Editing a minibinder against a bacterial RelE/ParE family toxin

The target was a bacterial type II toxin-antitoxin system toxin of the RelE/ParE family.

Target sequence: MKIACTESFKKDYRRLPENVRKAAGKQITQLLLDHAHPSLNLEGVAGHRGLFSVRIDQRYRISLVFQGDDTILLRRALDHDDLYRTP

Starting binder sequence: DDDVGDLDSDDDAKEALGMVYVDAVWYIDGDIPDYRKLKRKIKKVFRKVAKRLNKKNRRKFKKYAKKFIRALENGEPAKLQKYFMKILKAAFLN

This is the structural model for those sequences.
Amino acid sequence: MKIACTESFKKDYRRLPENVRKAAGKQITQLLLDHAHPSLNLEGVAGHRGLFSVRIDQRYRISLVFQGDDTILLRRALDHDDLYRTP
Amino acid sequence: DDDVGDLDSDDDAKEALGMVYVDAVWYIDGDIPDYRKLKRKIKKVFRKVAKRLNKKNRRKFKKYAKKFIRALENGEPAKLQKYFMKILKAAFLN
């Protein structure tokens, strides 16, 4: 599996607090190791077929899609409410 | 301020390595301009992660860390991904 990032993700990630960005780094490593690992809390996003969220911490989430057999495209990195408004 | 602190746990190592991979991918995409600064940061992270490993896995890790840095320098995204996966296996799945 490999990681790709949208321009929105790049902007979101840079705006995260430093401690949240570190925690996002852990989840990105975990996605590469095993995207089915329970600590990710990988969930489908209601109303958006093929769109998933991963938990960073209580407040922050990453949205993503799977492309082909080998790529995870990271879309957004926002707090929970903002993510589900603009995934 | 310091992007790489002491790596006292597997979670700390996962955090640091994940940030390394993001930075490396963004460098190849052209979003990070300063290769020398990036390389110094990556080597620091790799050195600290390697210190956590037993002798066998440290040797594997250092082997693939060297290849990862060469792939980064040469702008080779498929090799970058390949060697990063080997780095993660040496660090966490032994």

All complexes described here were modeled, and every binding outcome is a prediction drawn from those models rather than a measurement.

Round 1 changed the starting binder from V to I at position 25, in its first helix. The calculation favored the edit. V25 had only grazed I3 of the target, whereas I25 packed against it. Isoleucine keeps the branched, nonpolar character of valine and adds one carbon, and that small extension probably closed a gap between two hydrophobic side chains. The I25 design became the parent, the best design so far and the base for further edits.

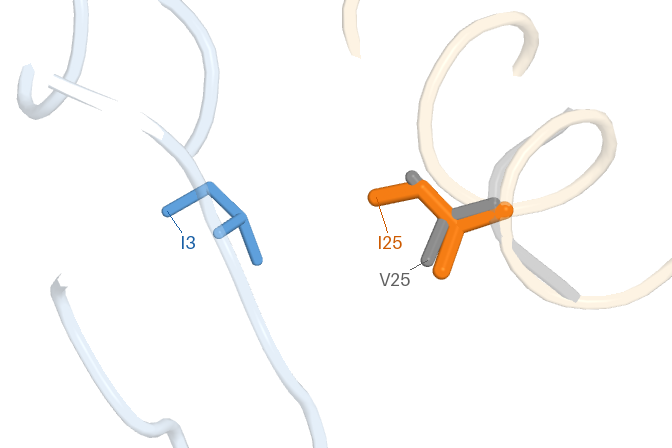
V to I at binder position 25 beside target I3, with the old side chain in gray, the new one in orange and the target's residues in blue. Here and below, any dashes link polar atoms that lie close in one sampled model; the text follows the consensus of the predictions, so the two can differ.

Round 2 combined D to E at position 3, in the loop that opens the binder, with L to E at position 88, in its fourth helix. Computed binding went down sharply. Position 3 had no lasting contact with the target as either residue. L88 had rested on target T29, L32 and L33, and E88 kept only L33. Binder Q81, F84 and M85 picked up contacts on this patch, but in the first helix D11 stopped packing on target K26, and K14 lost both its packing and its backbone hydrogen bond with target T29. A charge on a largely nonpolar surface was the likelier cause, although the pairing left that unproven. Both edits were dropped.

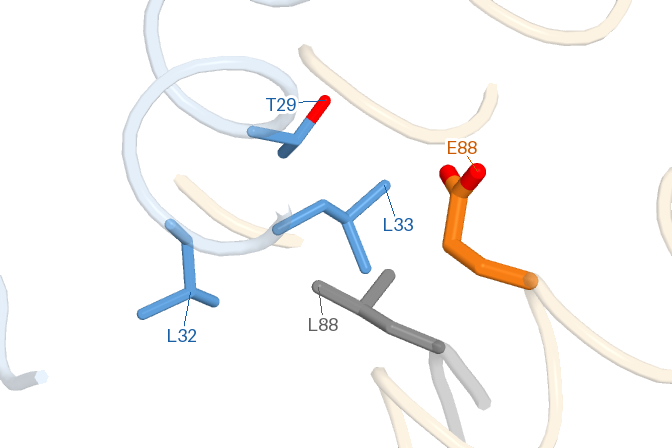
L to E at binder position 88, with target T29, L32 and L33.

Round 3 made D to Y at position 2, in the opening loop, and E to F at position 15, in the first helix. The design scored far below the parent. D2 had brushed target E18, while Y2 found no stable partner. F15 lay against target K22 and K26 just as E15 had, and binder V22 lost its packing on target Y13. An aromatic ring may be a poor substitute for a polar group between two lysines, but these modest contact changes did not explain so large a drop or show which edit caused it. The parent was kept.

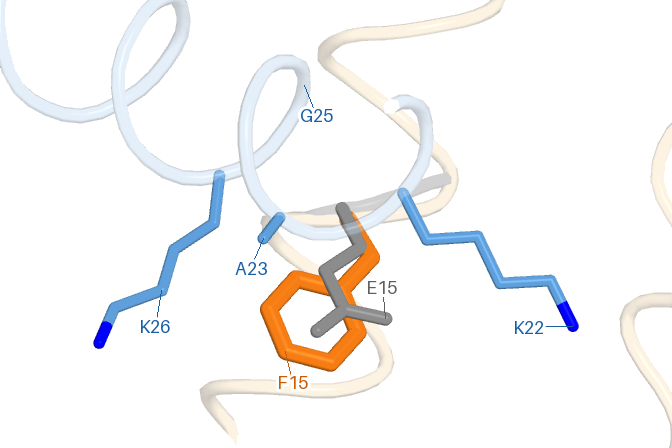
E to F at binder position 15, with target K22, A23, G25 and K26.

Round 4 placed two edits in the fourth helix, Q to R at position 81 and F to Y at position 92. The pair was strongly disfavored by the calculation. Q81 had packed on target K2 and hydrogen bonded to the backbone of target M1. R81 kept the packing without the bond, and brought a positive charge next to that lysine. Y92 still sat on target L33, now with a polar hydroxyl on the ring. Binder I25 also came away from target I3, undoing the contact gained in round 1. Either edit could have been responsible, and neither was carried forward.

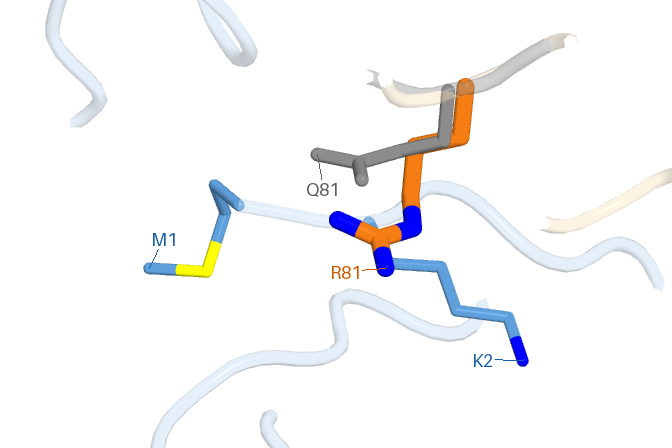
Q to R at binder position 81, with target M1 and K2.

In round 5 the edits were E to Q at position 15 and L to I at position 93, in the loop that ends the binder. Computed binding was essentially unchanged. Q15 maintained the packing on target K22 and K26, and I93 took over from L93 against target L33. Both replacements were close in size to the originals. Unless the effects canceled, the negative charge at position 15 mattered little despite the neighboring lysines. The parent stayed as it was.

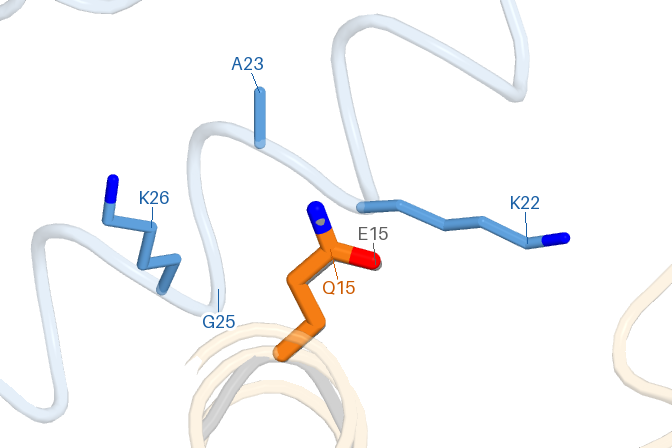
E to Q at binder position 15, with target K22, A23, G25 and K26.

Round 6 paired I to V at position 25 with F to Y at position 92. Together they were expected to hurt binding badly. Back at valine, position 25 no longer held a contact with target I3, while Y92 packed on target L33 as F92 had. Reversing round 1 presumably accounted for some of the loss, but this drop was larger than that gain, which cast suspicion on the tyrosine too. Its hydroxyl may be costly beside a leucine that offers no hydrogen bonding partner, a reading that also fit round 4. The parent retained I25 and F92.

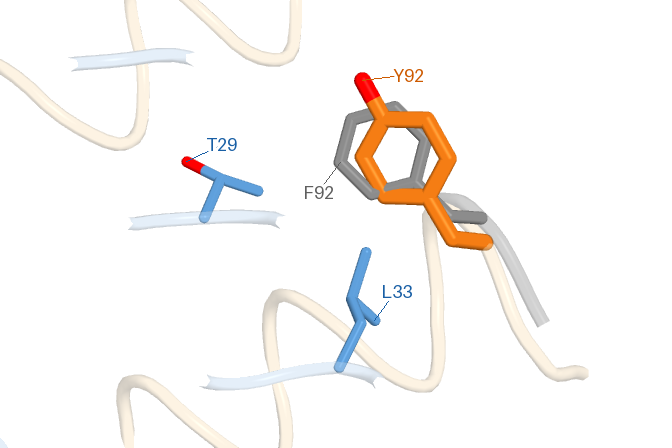
F to Y at binder position 92, with target T29 and L33.

Round 7 tried D to F at position 3 together with L to H at position 88. The result scored well below the parent, a large loss. F3, like D3, stayed clear of lasting contact with the target. H88 held on to target L33 but gave up T29 and L32. The rearrangement of round 2 then reappeared: binder Q81, F84 and M85 gained contacts on the patch, while D11 lost its packing on target K26 and K14 let go of target T29. The same response to two different polar residues suggested that L88 helped seat both helices, though position 3 had changed each time as well. The edits were discarded.

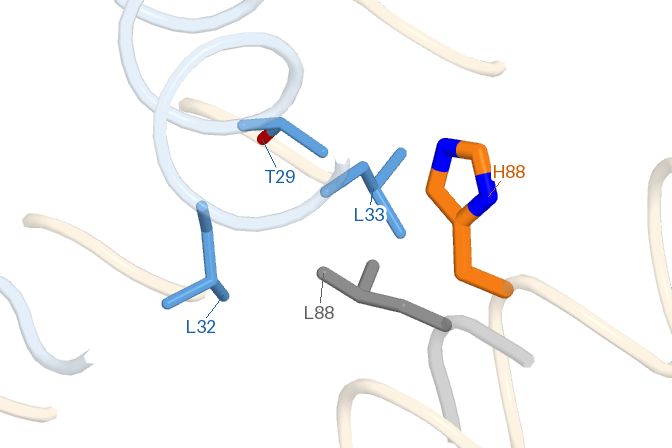
L to H at binder position 88, with target T29, L32 and L33.

Round 8 introduced E to I at position 15 and Q to M at position 81. The calculation disfavored this combination. I15 still packed on target K22 and K26. M81 stayed against target K2, but without the glutamine amide it lost the hydrogen bond to the backbone of target M1. Binder Y21 gained a hydrogen bond to the backbone of target I3, while I25 lost its packing on that residue and L88 lost target T29. Both edits removed polar groups from sites next to lysines, and their effects could not be separated. The parent was unchanged.

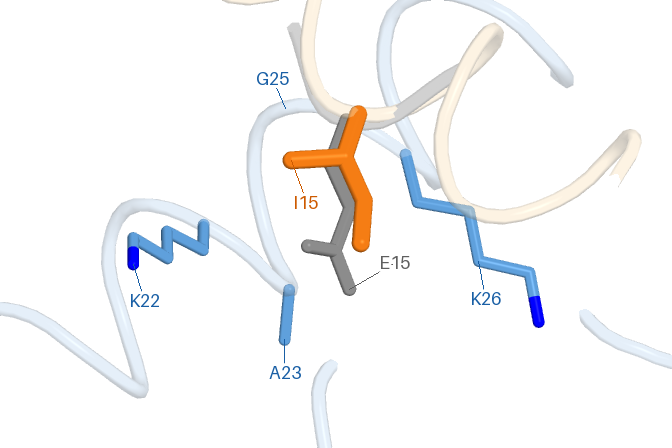
E to I at binder position 15, with target K22, A23, G25 and K26.

Round 9 made D to E at position 2 and E to K at position 15. The design scored about level with the parent. The faint touch between D2 and target E18 disappeared, and K15 packed on target K22 and K26 as the glutamate had. Even a reversal of charge thus seemed tolerable. Across the variants at position 15, the long polar residues E, Q and K were interchangeable, while F and I appeared only in poorer designs, always alongside another edit. Neither change was adopted.

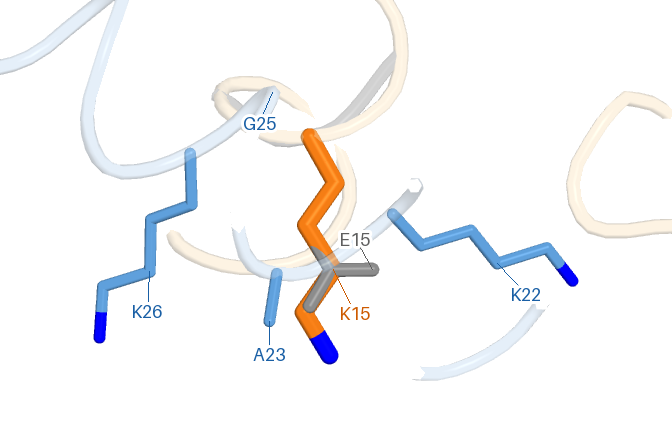
E to K at binder position 15, with target K22, A23, G25 and K26.

Round 10 altered the first helix twice, with K to M at position 14 and Y to I at position 21. Computed binding went up. K14 had packed on target K26 and T29, with a backbone hydrogen bond to T29 and another hydrogen bond to target Q30. M14 kept the K26 and T29 interactions and packed on Q30 in place of bonding to it. Methionine offers a similarly long, flexible chain without putting a positive charge beside target K26, which may have helped.

At position 21, the tyrosine had packed on target I3 and L32, whereas the smaller isoleucine made only glancing contact with target I28. Binder Q81 moved its hydrogen bond from the backbone of target M1 to that of I3, perhaps using room the ring had vacated, and binder W26 lost its packing on target F9. Neither edit was tested alone, so the credit belonged to the pair. This design, carrying M14, I21 and I25, became the parent.

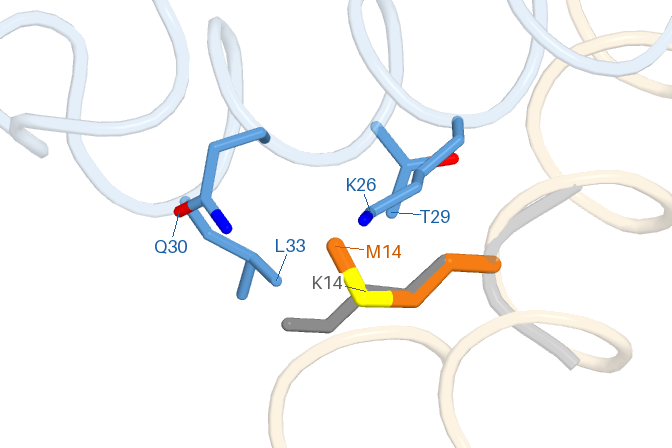
K to M at binder position 14, with target K26, T29, Q30 and L33.

Round 11 changed D to E at position 29, in the first helix. The calculation had no real preference between the two. E29 preserved the salt bridge that D29 had made with target K10, and binder W26 regained its packing on target F9 without evident benefit. A flexible lysine can probably meet a carboxylate at either length. The parent kept D29.

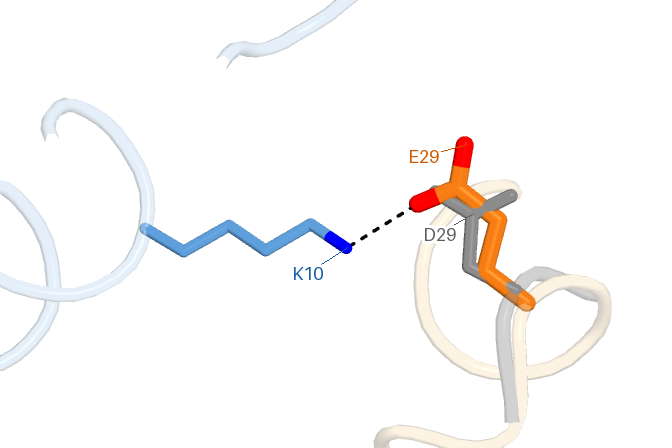
D to E at binder position 29, with target K10.

Round 12 swapped I to L at position 28, also in the first helix. Computed binding hardly moved. Neither side chain was in regular contact with the target, so exchanging one nonpolar isomer for the other had little opportunity to affect the interface. The edit was left out.

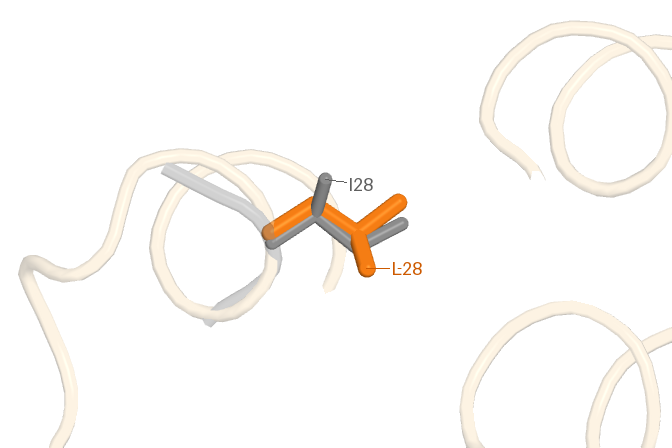
I to L at binder position 28, with no target residue near enough to be drawn.

Round 13 tested A to E at position 78, in the fourth helix. It was expected neither to help nor to hurt. A78 had made no persistent contact, while the longer E78 reached target K2 and formed a salt bridge. Charge pairs at the edge of an interface often gain little over their interactions with water, which may be why the added contact brought no advantage. The parent kept A78.

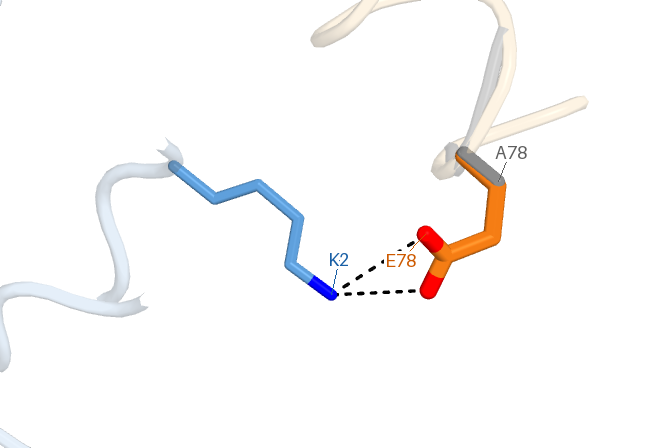
A to E at binder position 78, with target K2.

Round 14 made F to L at position 84 and L to I at position 88, a turn apart in the fourth helix. This design scored below the parent. L84 still packed on target L32, and I88 still reached target T29, L32 and L33. Binder I21 gained packing on target I28, T29 and L32, while binder M19 lost target K22. The contacts alone did not account for the decline. A smaller residue at 84 or a side chain branched nearer the backbone at 88 may have fit less closely, suggesting that shape mattered here as well as hydrophobicity. Both edits were set aside.

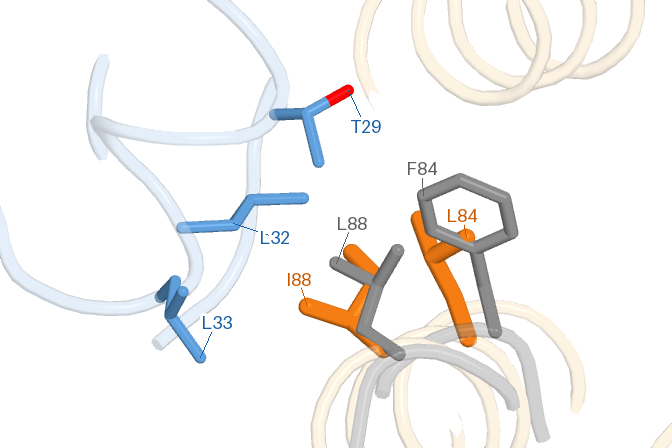
F to L at binder position 84 and L to I at position 88, with target T29, L32 and L33.

Round 15 changed D to N at position 11, in the first helix. Computed binding stayed about where it was. D11 had both packed on target K26 and formed a salt bridge with it, and the neutral N11, nearly the same shape, kept only the packing. As in round 13, a salt bridge to a lysine appeared to count for little. D11 remained in the parent.

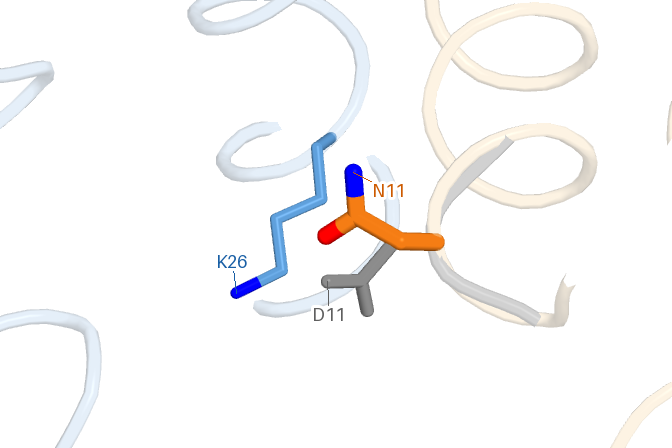
D to N at binder position 11, with target K26.

Round 16 made the single edit Q to K at position 81. It was expected to hurt binding. K81 packed on target K2 and hydrogen bonded to the backbone of target I3, just as Q81 did, so no lost contact explained the result. Repulsion from target K2 was a plausible cause, and could also have applied to R81 in round 4. The uncharged M81 had belonged to a poorer design too, hinting that the site suited a side chain both neutral and able to hydrogen bond. Q81 was retained.

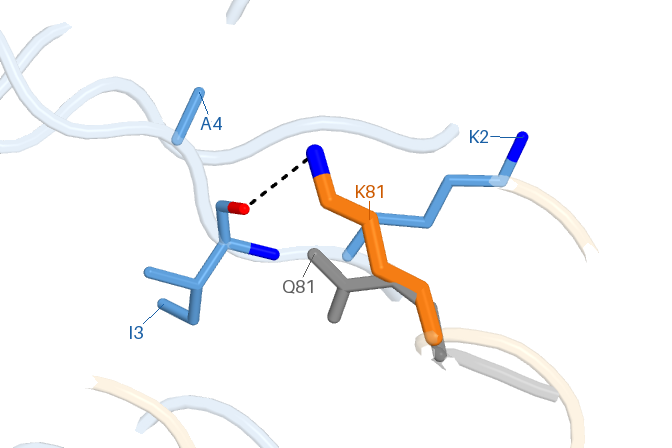
Q to K at binder position 81, with target K2, I3 and A4.

Round 17 changed G to E at position 18, in the first helix. The calculation disfavored it heavily. Binder G18 had made a backbone hydrogen bond with target T29, but with glutamate there the model could not place the binder on the target with confidence, so no new contacts could be trusted. Glycine, having no side chain, probably let the helix approach the target closely enough to leave no room for a glutamate. The parent kept G18.

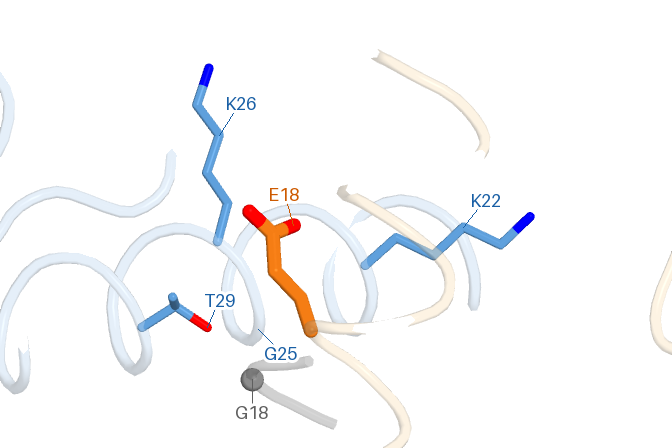
G to E at binder position 18, with target K22, G25, K26 and T29.

Round 18 changed L to K at position 17, in the first helix. Computed binding fell steeply. Both L17 and K17 only skimmed target T29, so the interface contacts offered no explanation. The leucine may have supported the binder's own fold, or the lysine may have brought an unwelcome charge close to the interface. The edit was not kept.

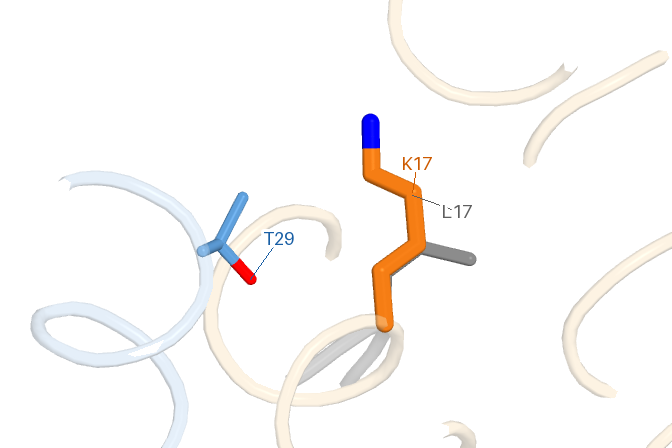
L to K at binder position 17, with target T29.

The best design overall was the parent established in round 10, which carried K to M at position 14, Y to I at position 21 and V to I at position 25. It scored far above the starting binder in predicted binding, and its interface was modeled with confidence.

Final binder sequence: DDDVGDLDSDDDAMEALGMVIVDAIWYIDGDIPDYRKLKRKIKKVFRKVAKRLNKKNRRKFKKYAKKFIRALENGEPAKLQKYFMKILKAAFLN

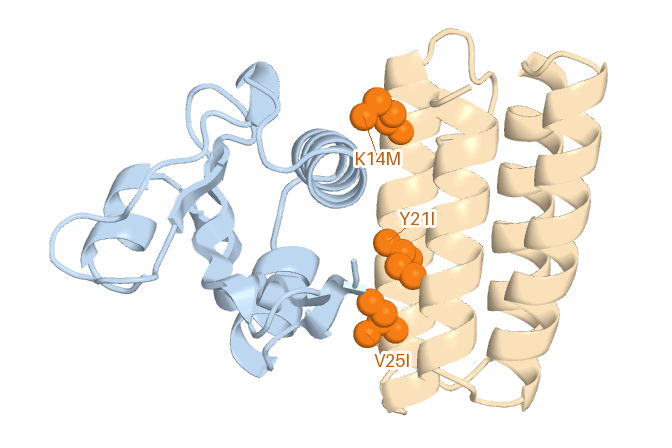
The whole final complex, with the target in pale blue, the binder in pale orange and the side chains that differ from the start as orange spheres.

Taken together, the predictions favored a binder that covered target T29, L32 and L33 with well-fitted nonpolar side chains from its fourth helix, particularly F84, L88 and F92. In the first helix they favored glycine at 18 for a close approach to target T29, leucine at 17, isoleucine at 25 to reach target I3, and M14 and I21 as a pair. At 81 they favored glutamine, which could hydrogen bond to the target backbone without setting a charge against target K2. Binder M19, V22, W26, D31 and M85 also lined the modeled interface, with W26 spanning target K10, Y13 and R14, but they were never varied.

The predictions were more permissive around the target's lysines, accepting E, Q or K at binder position 15, D or N at 11, D or E at 29, and A or E at 78. They argued against glutamate at 18 and lysine at 17 or 81. With less certainty, because these edits came in pairs, they also argued against polar residues at 88, tyrosine at 92, reshaping the side chains at 84 and 88, and bulky nonpolar residues at 15. Close nonpolar fit and a neutral hydrogen bond to the backbone appeared to matter more for predicted binding to this target than additional salt bridges.